# Side-chain swaps in a nanobody against a CAP domain-containing protein

Target, a CAP domain-containing protein from Actinomycetes: MAELVNHARAEAGCPALRIDERLANAAQRHSADMAERNYFSHTSPDGASFVDRARAAGYPRPGGENIAKGQRSAEQVMESWMQSSGHRANILNCRFTALGMGLDTRGWVWTQVFGR

Starting nanobody, numbered sequentially along the chain: QVQLVESGGGSVQPGESLRLSCQASGRDAFLLRMAWYRQAPGKQRELVARINIVGKPIYGDSAWGRFTISRDNTRNTVYLQMTSLNVEDTAVYYCNGLGFSSSSRNGVAEYWGRGTQVTVSS

Predicted starting complex, target first:
Amino acid sequence: MAELVNHARAEAGCPALRIDERLANAAQRHSADMAERNYFSHTSPDGASFVDRARAAGYPRPGGENIAKGQRSAEQVMESWMQSSGHRANILNCRFTALGMGLDTRGWVWTQVFGR
Amino acid sequence: QVQLVESGGGSVQPGESLRLSCQASGRDAFLLRMAWYRQAPGKQRELVARINIVGKPIYGDSAWGRFTISRDNTRNTVYLQMTSLNVEDTAVYYCNGLGFSSSSRNGVAEYWGRGTQVTVSS
């Protein structure tokens, strides 16, 4: 996944993102929570945002989040996100420096969280 | 899999213009970069123009100043507006794209169209 994101960013002239384990932990927990509690939203049933999740994982400046459900490969998810202007804007935001990814295959729920 | 389909080729006289189009097939077909190449008989294929996902173009030596590449991301289509054509522009023009592919080692692959003939003759 990170390689695909960085291919897209290189084509747009943005610097590559680093994988950050704190962002990855936040993303994975959100994917698992969405699968376990059967919802699909940036906001958990408890009211937590991606900002809350990233900061709880120790990352101080989260910048964006993309989620997807149902795609069975990283390439399919990337194709879908890049065709959506809102999701694409996060991926191609040159001010972001860090990335974390999460996936839960109980519902094929994908989360990516970006950091400044 | 992405399939690229060119159109707009044909025969014209020197000094005339043509507009080539290339559409990526499938509603989820998305390309990070699209390009036009050409190959004249007996010559190597050469880059004519390339355009990235944000619309920034790069032109090959033979196209600079005469051709304009553009893309429409909502239609997954790239265009080549050719003006001031001369006999040396006679070639098969190929659409090329870089897209995501699960069968590729790096998750990306190049795709090629079948080409469209452009003939410039007096």
């Amino acid at each position: 996944m990170a390689e695909l994101v960085n291919h897209a960013r290189a084509e747009a002239g943005c610097p590559a993102l680093r994988i950050d384990e704190r962002l990855a932990n936040a993303a994975q927990r959100h994917s698992a929570d969405m699968a376990e509690r059967n919802y699909f939203s940036h906001t958990s049933p408890d009211g937590a945002s991606f900002v809350d999740r990233a900061r709880a994982a120790g990352y101080p400046r989260p910048g964006g989040e993309n989620i997807a459900k149902g795609q069975r490969s990283a390439e399919q998810v990337m194709e879908s996100w890049m065709q959506s202007s809102g999701h694409r804007a996060n991926i191609l935001n040159c001010r972001f420096t860090a990335l974390g990814m999460g996936l839960d295959t109980r519902g094929w729920v994908w989360t990516q969280v970006f950091g400044r | 899999q992405v399939q690229l389909v060119e159109s707009g080729g044909g025969s014209v006289q020197p000094g005339e213009s043509l507009r080539l189009s290339c559409q990526a097939s499938g509603r989820d077909a998305f390309l990070l970069r699209m390009a036009w190449y050409r190959q004249a008989p007996g010559k190597q294929r050469e880059l004519v123009a390339r355009i990235n996902i944000v619309g920034k173009p790069i032109y090959g030596d033979s196209a600079w100043g005469r051709f304009t590449i553009s893309r429409d991301n909502t239609r997954n289509t790239v265009y080549l507006q050719m003006t001031s054509l001369n006999v040396e522009d006679t070639a098969v023009y190929y659409c090329n794209g870089l897209g995501f592919s699960s069968s590729s080692r790096n998750g990306v692959a190049e795709y090629w169209g079948r080409g469209t003939q452009v003939t410039v003759s007096s």

All structures and effects here come from computation, not from experiment.

## D28->W and I53->A

Q: Is the D28->W, I53->A mutant predicted to bind more strongly than the starting design?

A: No, it appears to bind far more weakly. In the binder, D28 (CDR1) makes a backbone hydrogen bond to target Q83, while I53 (CDR2) rests against target A12 and L92. Alanine may leave that hydrophobic patch uncovered, but the mutant cannot be placed reliably, and either swap could be responsible.

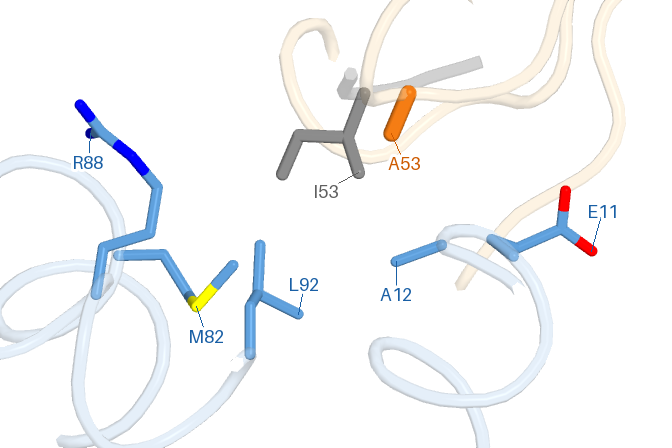
I53->A near target E11, A12 and L92, with the old side chain gray, the new one orange and target residues blue. The close-ups each come from a single predicted structure, whose polar contacts are dashed; only those that persist from model to model count as bonds in the text.

## G107->Y

Q: What does G107->Y do to predicted affinity?

A: It lowers it. G107 in CDR3 only grazes target L4 and E75. The new binding geometry is uncertain; tyrosine may lack room, or the loop may need glycine's flexibility.

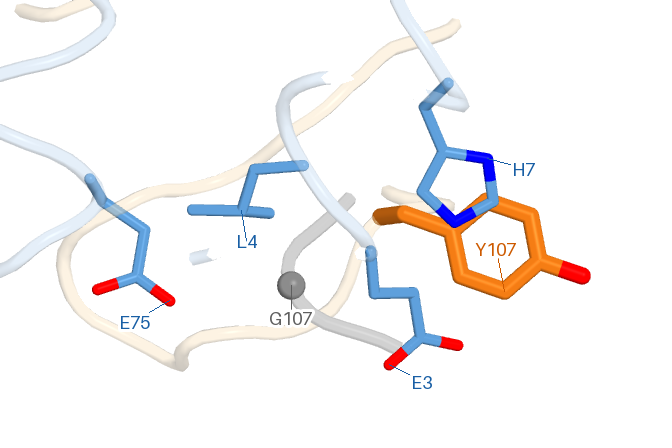
G107->Y, overlaid on the earlier pose, near target L4 and E75.

## F100->L

Q: Would swapping in F100->L be an upgrade for predicted binding?

A: No, a downgrade. The CDR3 ring lies against target L4, E75, M78, E79 and M82. No dependable pose emerges with leucine, which is hydrophobic but probably covers this broad patch less well.

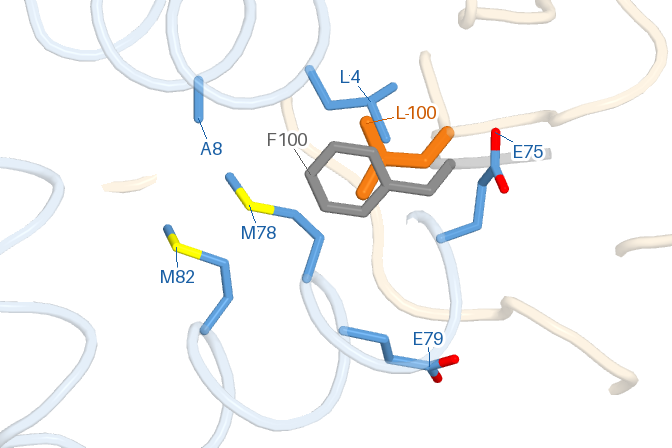
F100->L among target L4, M78 and M82.

## V108->H

Q: Does V108->H enhance predicted affinity over the running best?

A: No, it is greatly diminished. V108 in CDR3 leans on target H7. The mutant's placement is unresolved, but a larger, polar ring plausibly fits poorly where compact valine sits.

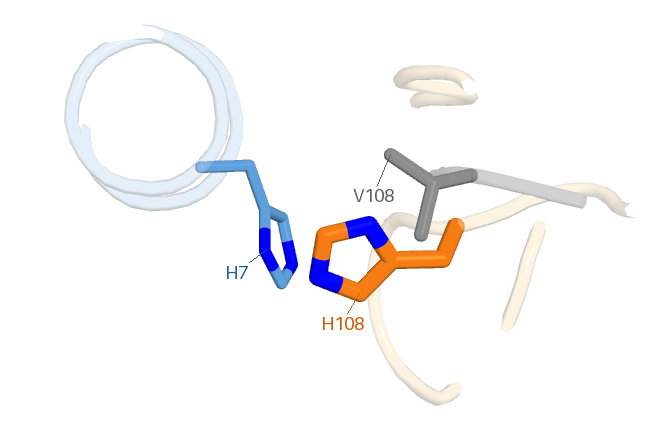
V108->H, overlaid on the earlier pose, beside target H7.

## F30->N and L98->I

Q: What should F30->N with L98->I mean for target engagement?

A: Probably weaker engagement. F30 in CDR1 covers target M82 and Q83, and L98 in CDR3 meets target E11. Asparagine gives up an aromatic surface suited to methionine, and isoleucine branches closer to the backbone. Either could hurt, and the new contacts are unknown.

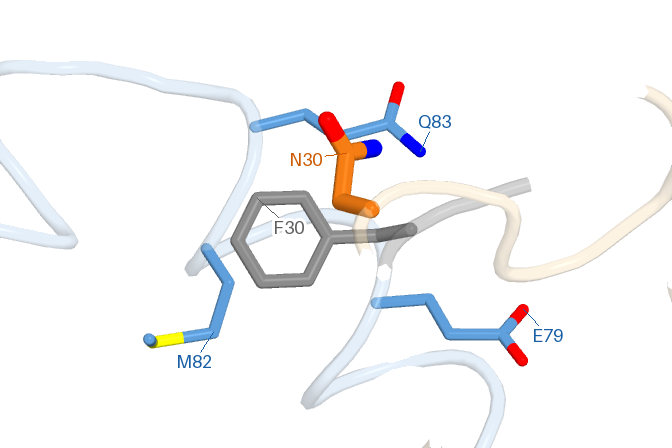
F30->N, overlaid on the earlier pose, near target M82 and Q83.

## F100->W, S101->Y and G107->H

Q: Might the F100->W, S101->Y, G107->H mutant be expected to bind more poorly?

A: Yes, much poorer binding is expected. F100 already covers the patch around target M78, while S101 and G107 skim target E75. Adding so much bulk to CDR3 may crowd the site, though no trustworthy pose confirms this.

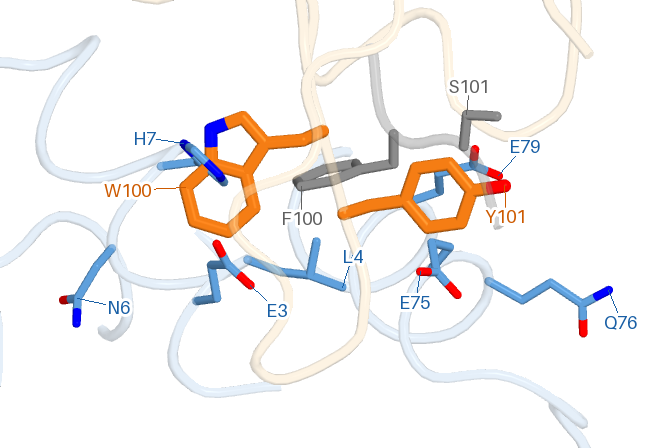
F100->W and S101->Y, overlaid on the earlier pose, near target L4, H7 and E75.

## D28->N and V108->I

Q: Is the D28->N, V108->I mutant predicted to bind more strongly?

A: No, it appears to bind more weakly. D28 bonds to target Q83 through backbone, which asparagine could also do, and isoleucine adds just one carbon beside target H7. With the pose in doubt, the contacts do not explain the loss.

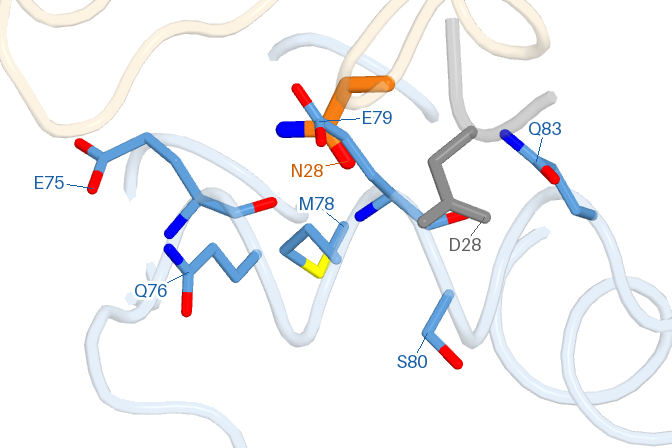
D28->N, overlaid on the earlier pose, near target E79 and Q83.

## F100->L, S102->T and G107->L

Q: What do F100->L, S102->T and G107->L do to predicted affinity?

A: They lower it sharply, leaving no clear pose. F100->L alone costs less, so the other swaps seem to add harm. Both enlarge CDR3 residues that lie against or near target E75.

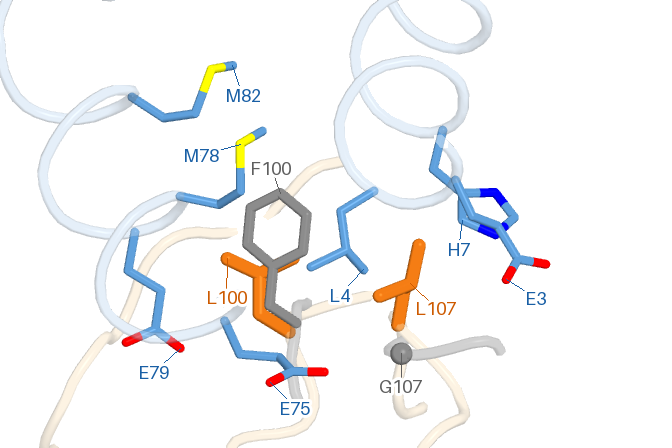
F100->L and G107->L, overlaid on the earlier pose, near target L4, E75 and M78.

## P57->E, S102->P and G107->R

Q: Would P57->E, S102->P and G107->R together upgrade predicted binding?

A: No, they are a downgrade. P57 in CDR2 has no lasting target contact, whereas S102 and G107 adjoin target E75. Arginine might pair with that acid, but adding proline and removing glycine could reshape CDR3. The modelled complex is too uncertain to tell.

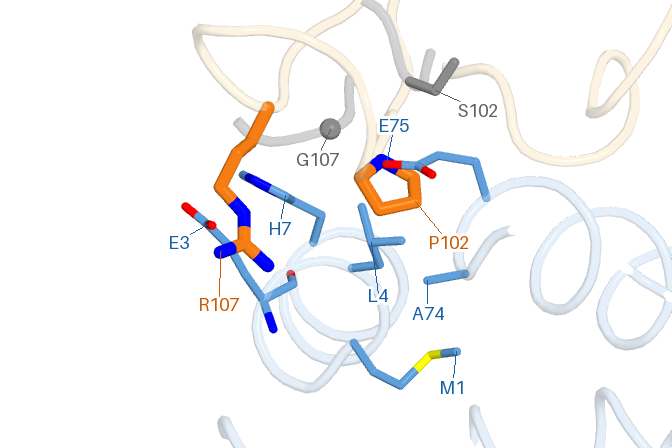
G107->R and S102->P, overlaid on the earlier pose, near target E3, L4 and E75.

## D28->Y and A29->S

Q: Does the D28->Y, A29->S mutant show enhanced predicted affinity over the running best?

A: Yes, enhanced, and it replaces the starting design as the running best. Binder position 28 trades its backbone bond to target Q83 for a ring lying along target E75, Q76 and E79. Covering those long side chains while removing a negative charge near glutamates plausibly helps, though S29, which brushes target E79 and Q83, may contribute.

Elsewhere, F30 gains a backbone hydrogen bond to target E79, L32 reaches target H7 and I53 reaches target M82, while N52 stops nestling against target E11.

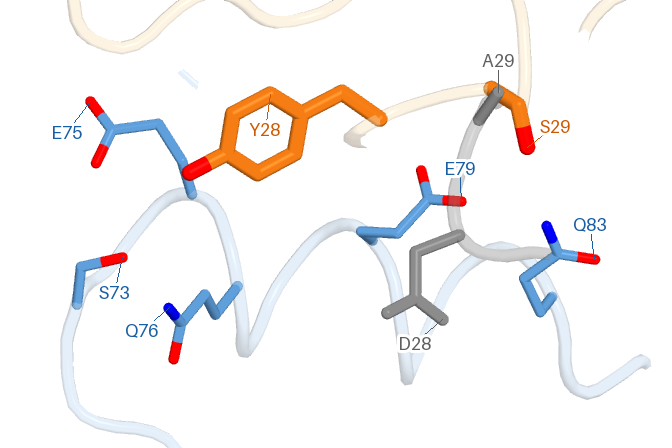
D28->Y and A29->S near target E75, Q76 and E79, with the old binder overlaid on the new pose.

## Y28->F, N106->R and E110->P

Q: What should Y28->F, N106->R and E110->P mean for target engagement?

A: Probably stronger engagement, so all are carried forward. F28 keeps tyrosine's contacts with target E75, Q76 and E79, suggesting the hydroxyl is dispensable. In CDR3, R106 loses asparagine's backbone bond to target H7 and only skims target E3, L4 and H7; position 110 stays out of steady contact. The contacts do not explain the gain, though a more positive binder may suit this acidic surface.

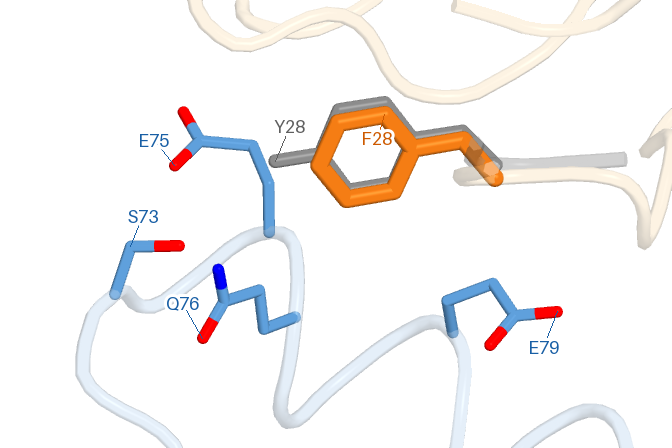
Y28->F beside target E75, Q76 and E79.

## S29->Y, S102->K and V108->T

Q: Might the S29->Y, S102->K, V108->T mutant be expected to bind more poorly?

A: Yes, far poorer binding is expected, with no settled pose. S29 and S102 lie at the fringes of target E79 and E75 respectively, where larger residues may not fit. Threonine keeps valine's shape but brings a hydroxyl to target H7. These effects cannot be separated.

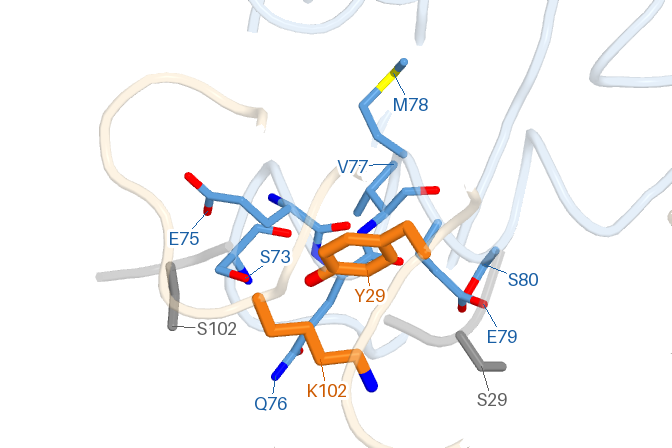
S29->Y and S102->K, overlaid on the earlier pose, near target E75 and E79.

## R27->G and F100->Y

Q: Is the R27->G, F100->Y mutant predicted to bind more strongly?

A: Yes, it appears to, and it becomes the running best. Y100 stays against target L4 and M78, gives up close contact with target E79 and M82, and hydrogen-bonds to the backbone of target L4. That anchor is a plausible gain. However, G27, which drops arginine's faint contact with target Q76, could also help by freeing CDR1.

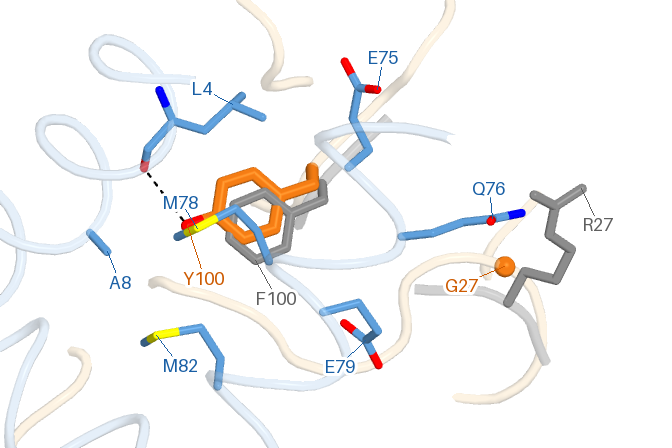
F100->Y and R27->G, with target L4, Q76 and M78.

## F30->T and I53->L

Q: What do F30->T and I53->L do to predicted affinity?

A: They lower it greatly. T30 keeps the backbone bond to target E79 and adds hydrogen bonds to target E79 and Q83, but loses the ring's coverage of target M82, Q83 and R88. L53 retains target E11, M82 and L92, exchanges target A12 for A8, and bonds backbone to backbone with E11. The new bonds seem not to repay the lost fit, though either swap may be at fault.

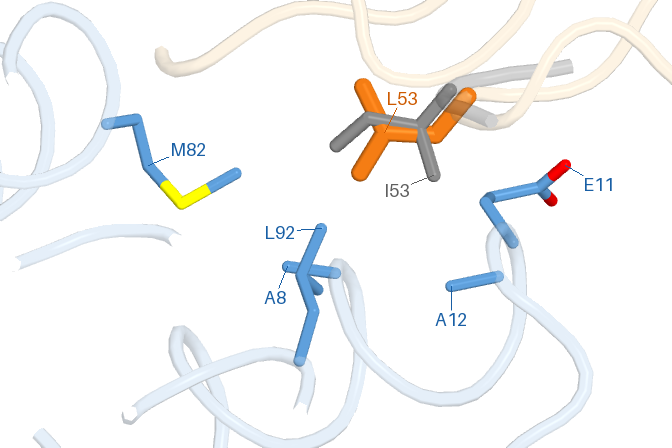
I53->L among target A8, E11, A12 and L92.

## L32->I, R33->V and S102->R

Q: Would swapping in L32->I, R33->V and S102->R upgrade predicted binding?

A: No, it is a steep downgrade. In CDR1, L32 sits against target H7, A8 and E11, and R33 forms a salt bridge with E11 that valine cannot make. That loss is a likely cause, but the pose is unreliable, and reshaping L32 or enlarging S102 near target E75 could also matter.

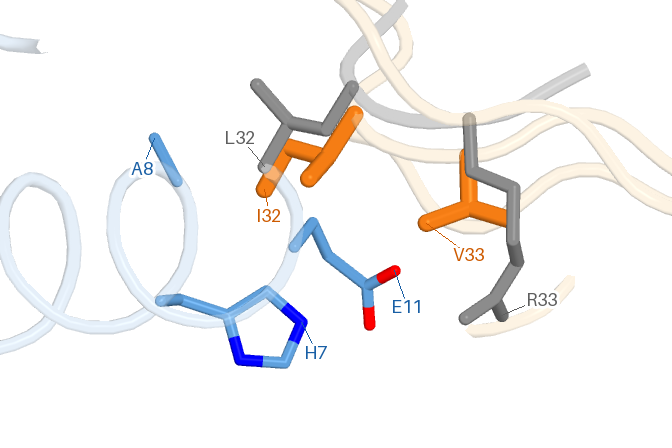
L32->I and R33->V beside target H7, A8 and E11.

## I53->W and L98->F

Q: Does the I53->W, L98->F mutant show enhanced predicted affinity over the running best?

A: No, it is much diminished. I53 fits against target E11, A12, M82 and L92, and L98 lightly contacts E11. The new rings may overfill the space around that glutamate, although their positions cannot be established.

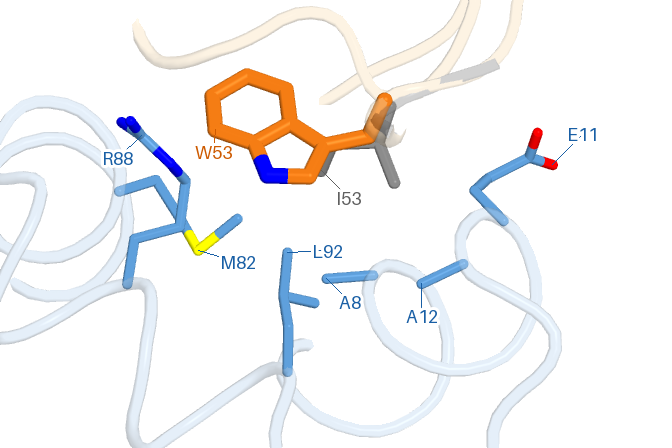
I53->W, overlaid on the earlier pose, near target A12, M82 and L92.

## I53->V

Q: What should I53->V mean for target engagement?

A: Probably stronger engagement, and the swap is kept. V53 holds target E11, A12 and L92 while releasing target M82, and binder L98 now settles against E11. Trimming one carbon while keeping the branch near the backbone may let the binder seat more snugly.

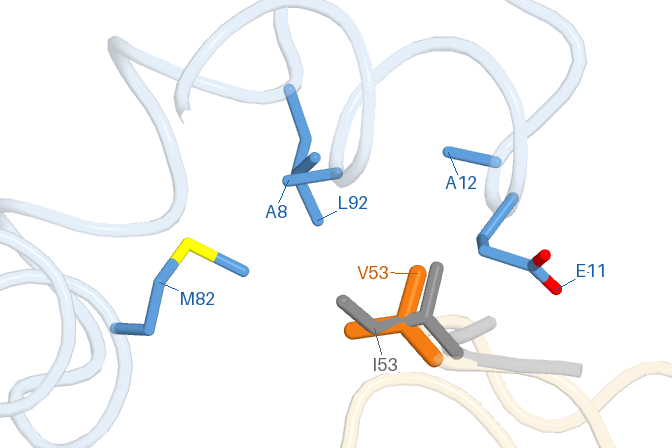
I53->V among target E11, A12 and L92.

## What this target wants from a binder

The best design overall, predicted to bind far better than the start, carries R27->G, D28->F, A29->S, I53->V, F100->Y, N106->R and E110->P: QVQLVESGGGSVQPGESLRLSCQASGGFSFLLRMAWYRQAPGKQRELVARINVVGKPIYGDSAWGRFTISRDNTRNTVYLQMTSLNVEDTAVYYCNGLGYSSSSRRGVAPYWGRGTQVTVSS

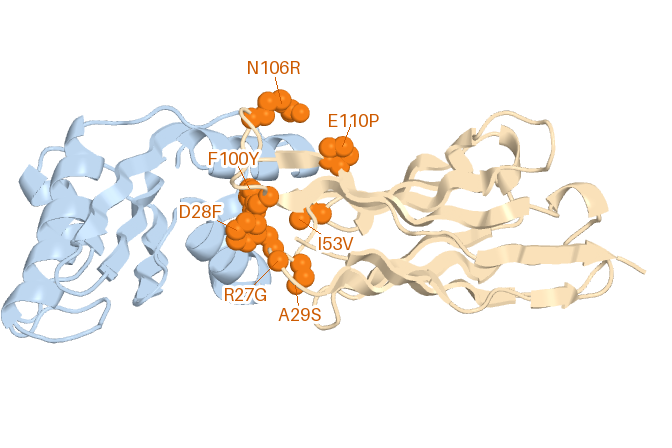
The whole final complex, with the target pale blue, the binder pale orange and side chains that differ from the start as orange spheres.

The predictions favor aromatic rings against the target's helices: F28 along target E75, Q76 and E79, F30 over target M82, Q83 and R88, and Y100 against target L4 and M78, hydrogen-bonded to L4's backbone. Around target E11, they favor keeping R33's salt bridge and N52's hydrogen bond, flanked by L32 and L98. Compact valines suit binder positions 53 and 54 by target A12, and 108 by target H7. In the confidently modelled final complex, R106's backbone also bonds to target H7, and framework N73 and N76 bond to target Q83.

The predictions disfavor leucine at binder position 100, tyrosine at 107 and histidine at 108. More tentatively, since these swaps come in combinations, they argue against enlarging S102, removing R33's charge, or trading F30's ring for a small polar side chain, even one that adds hydrogen bonds.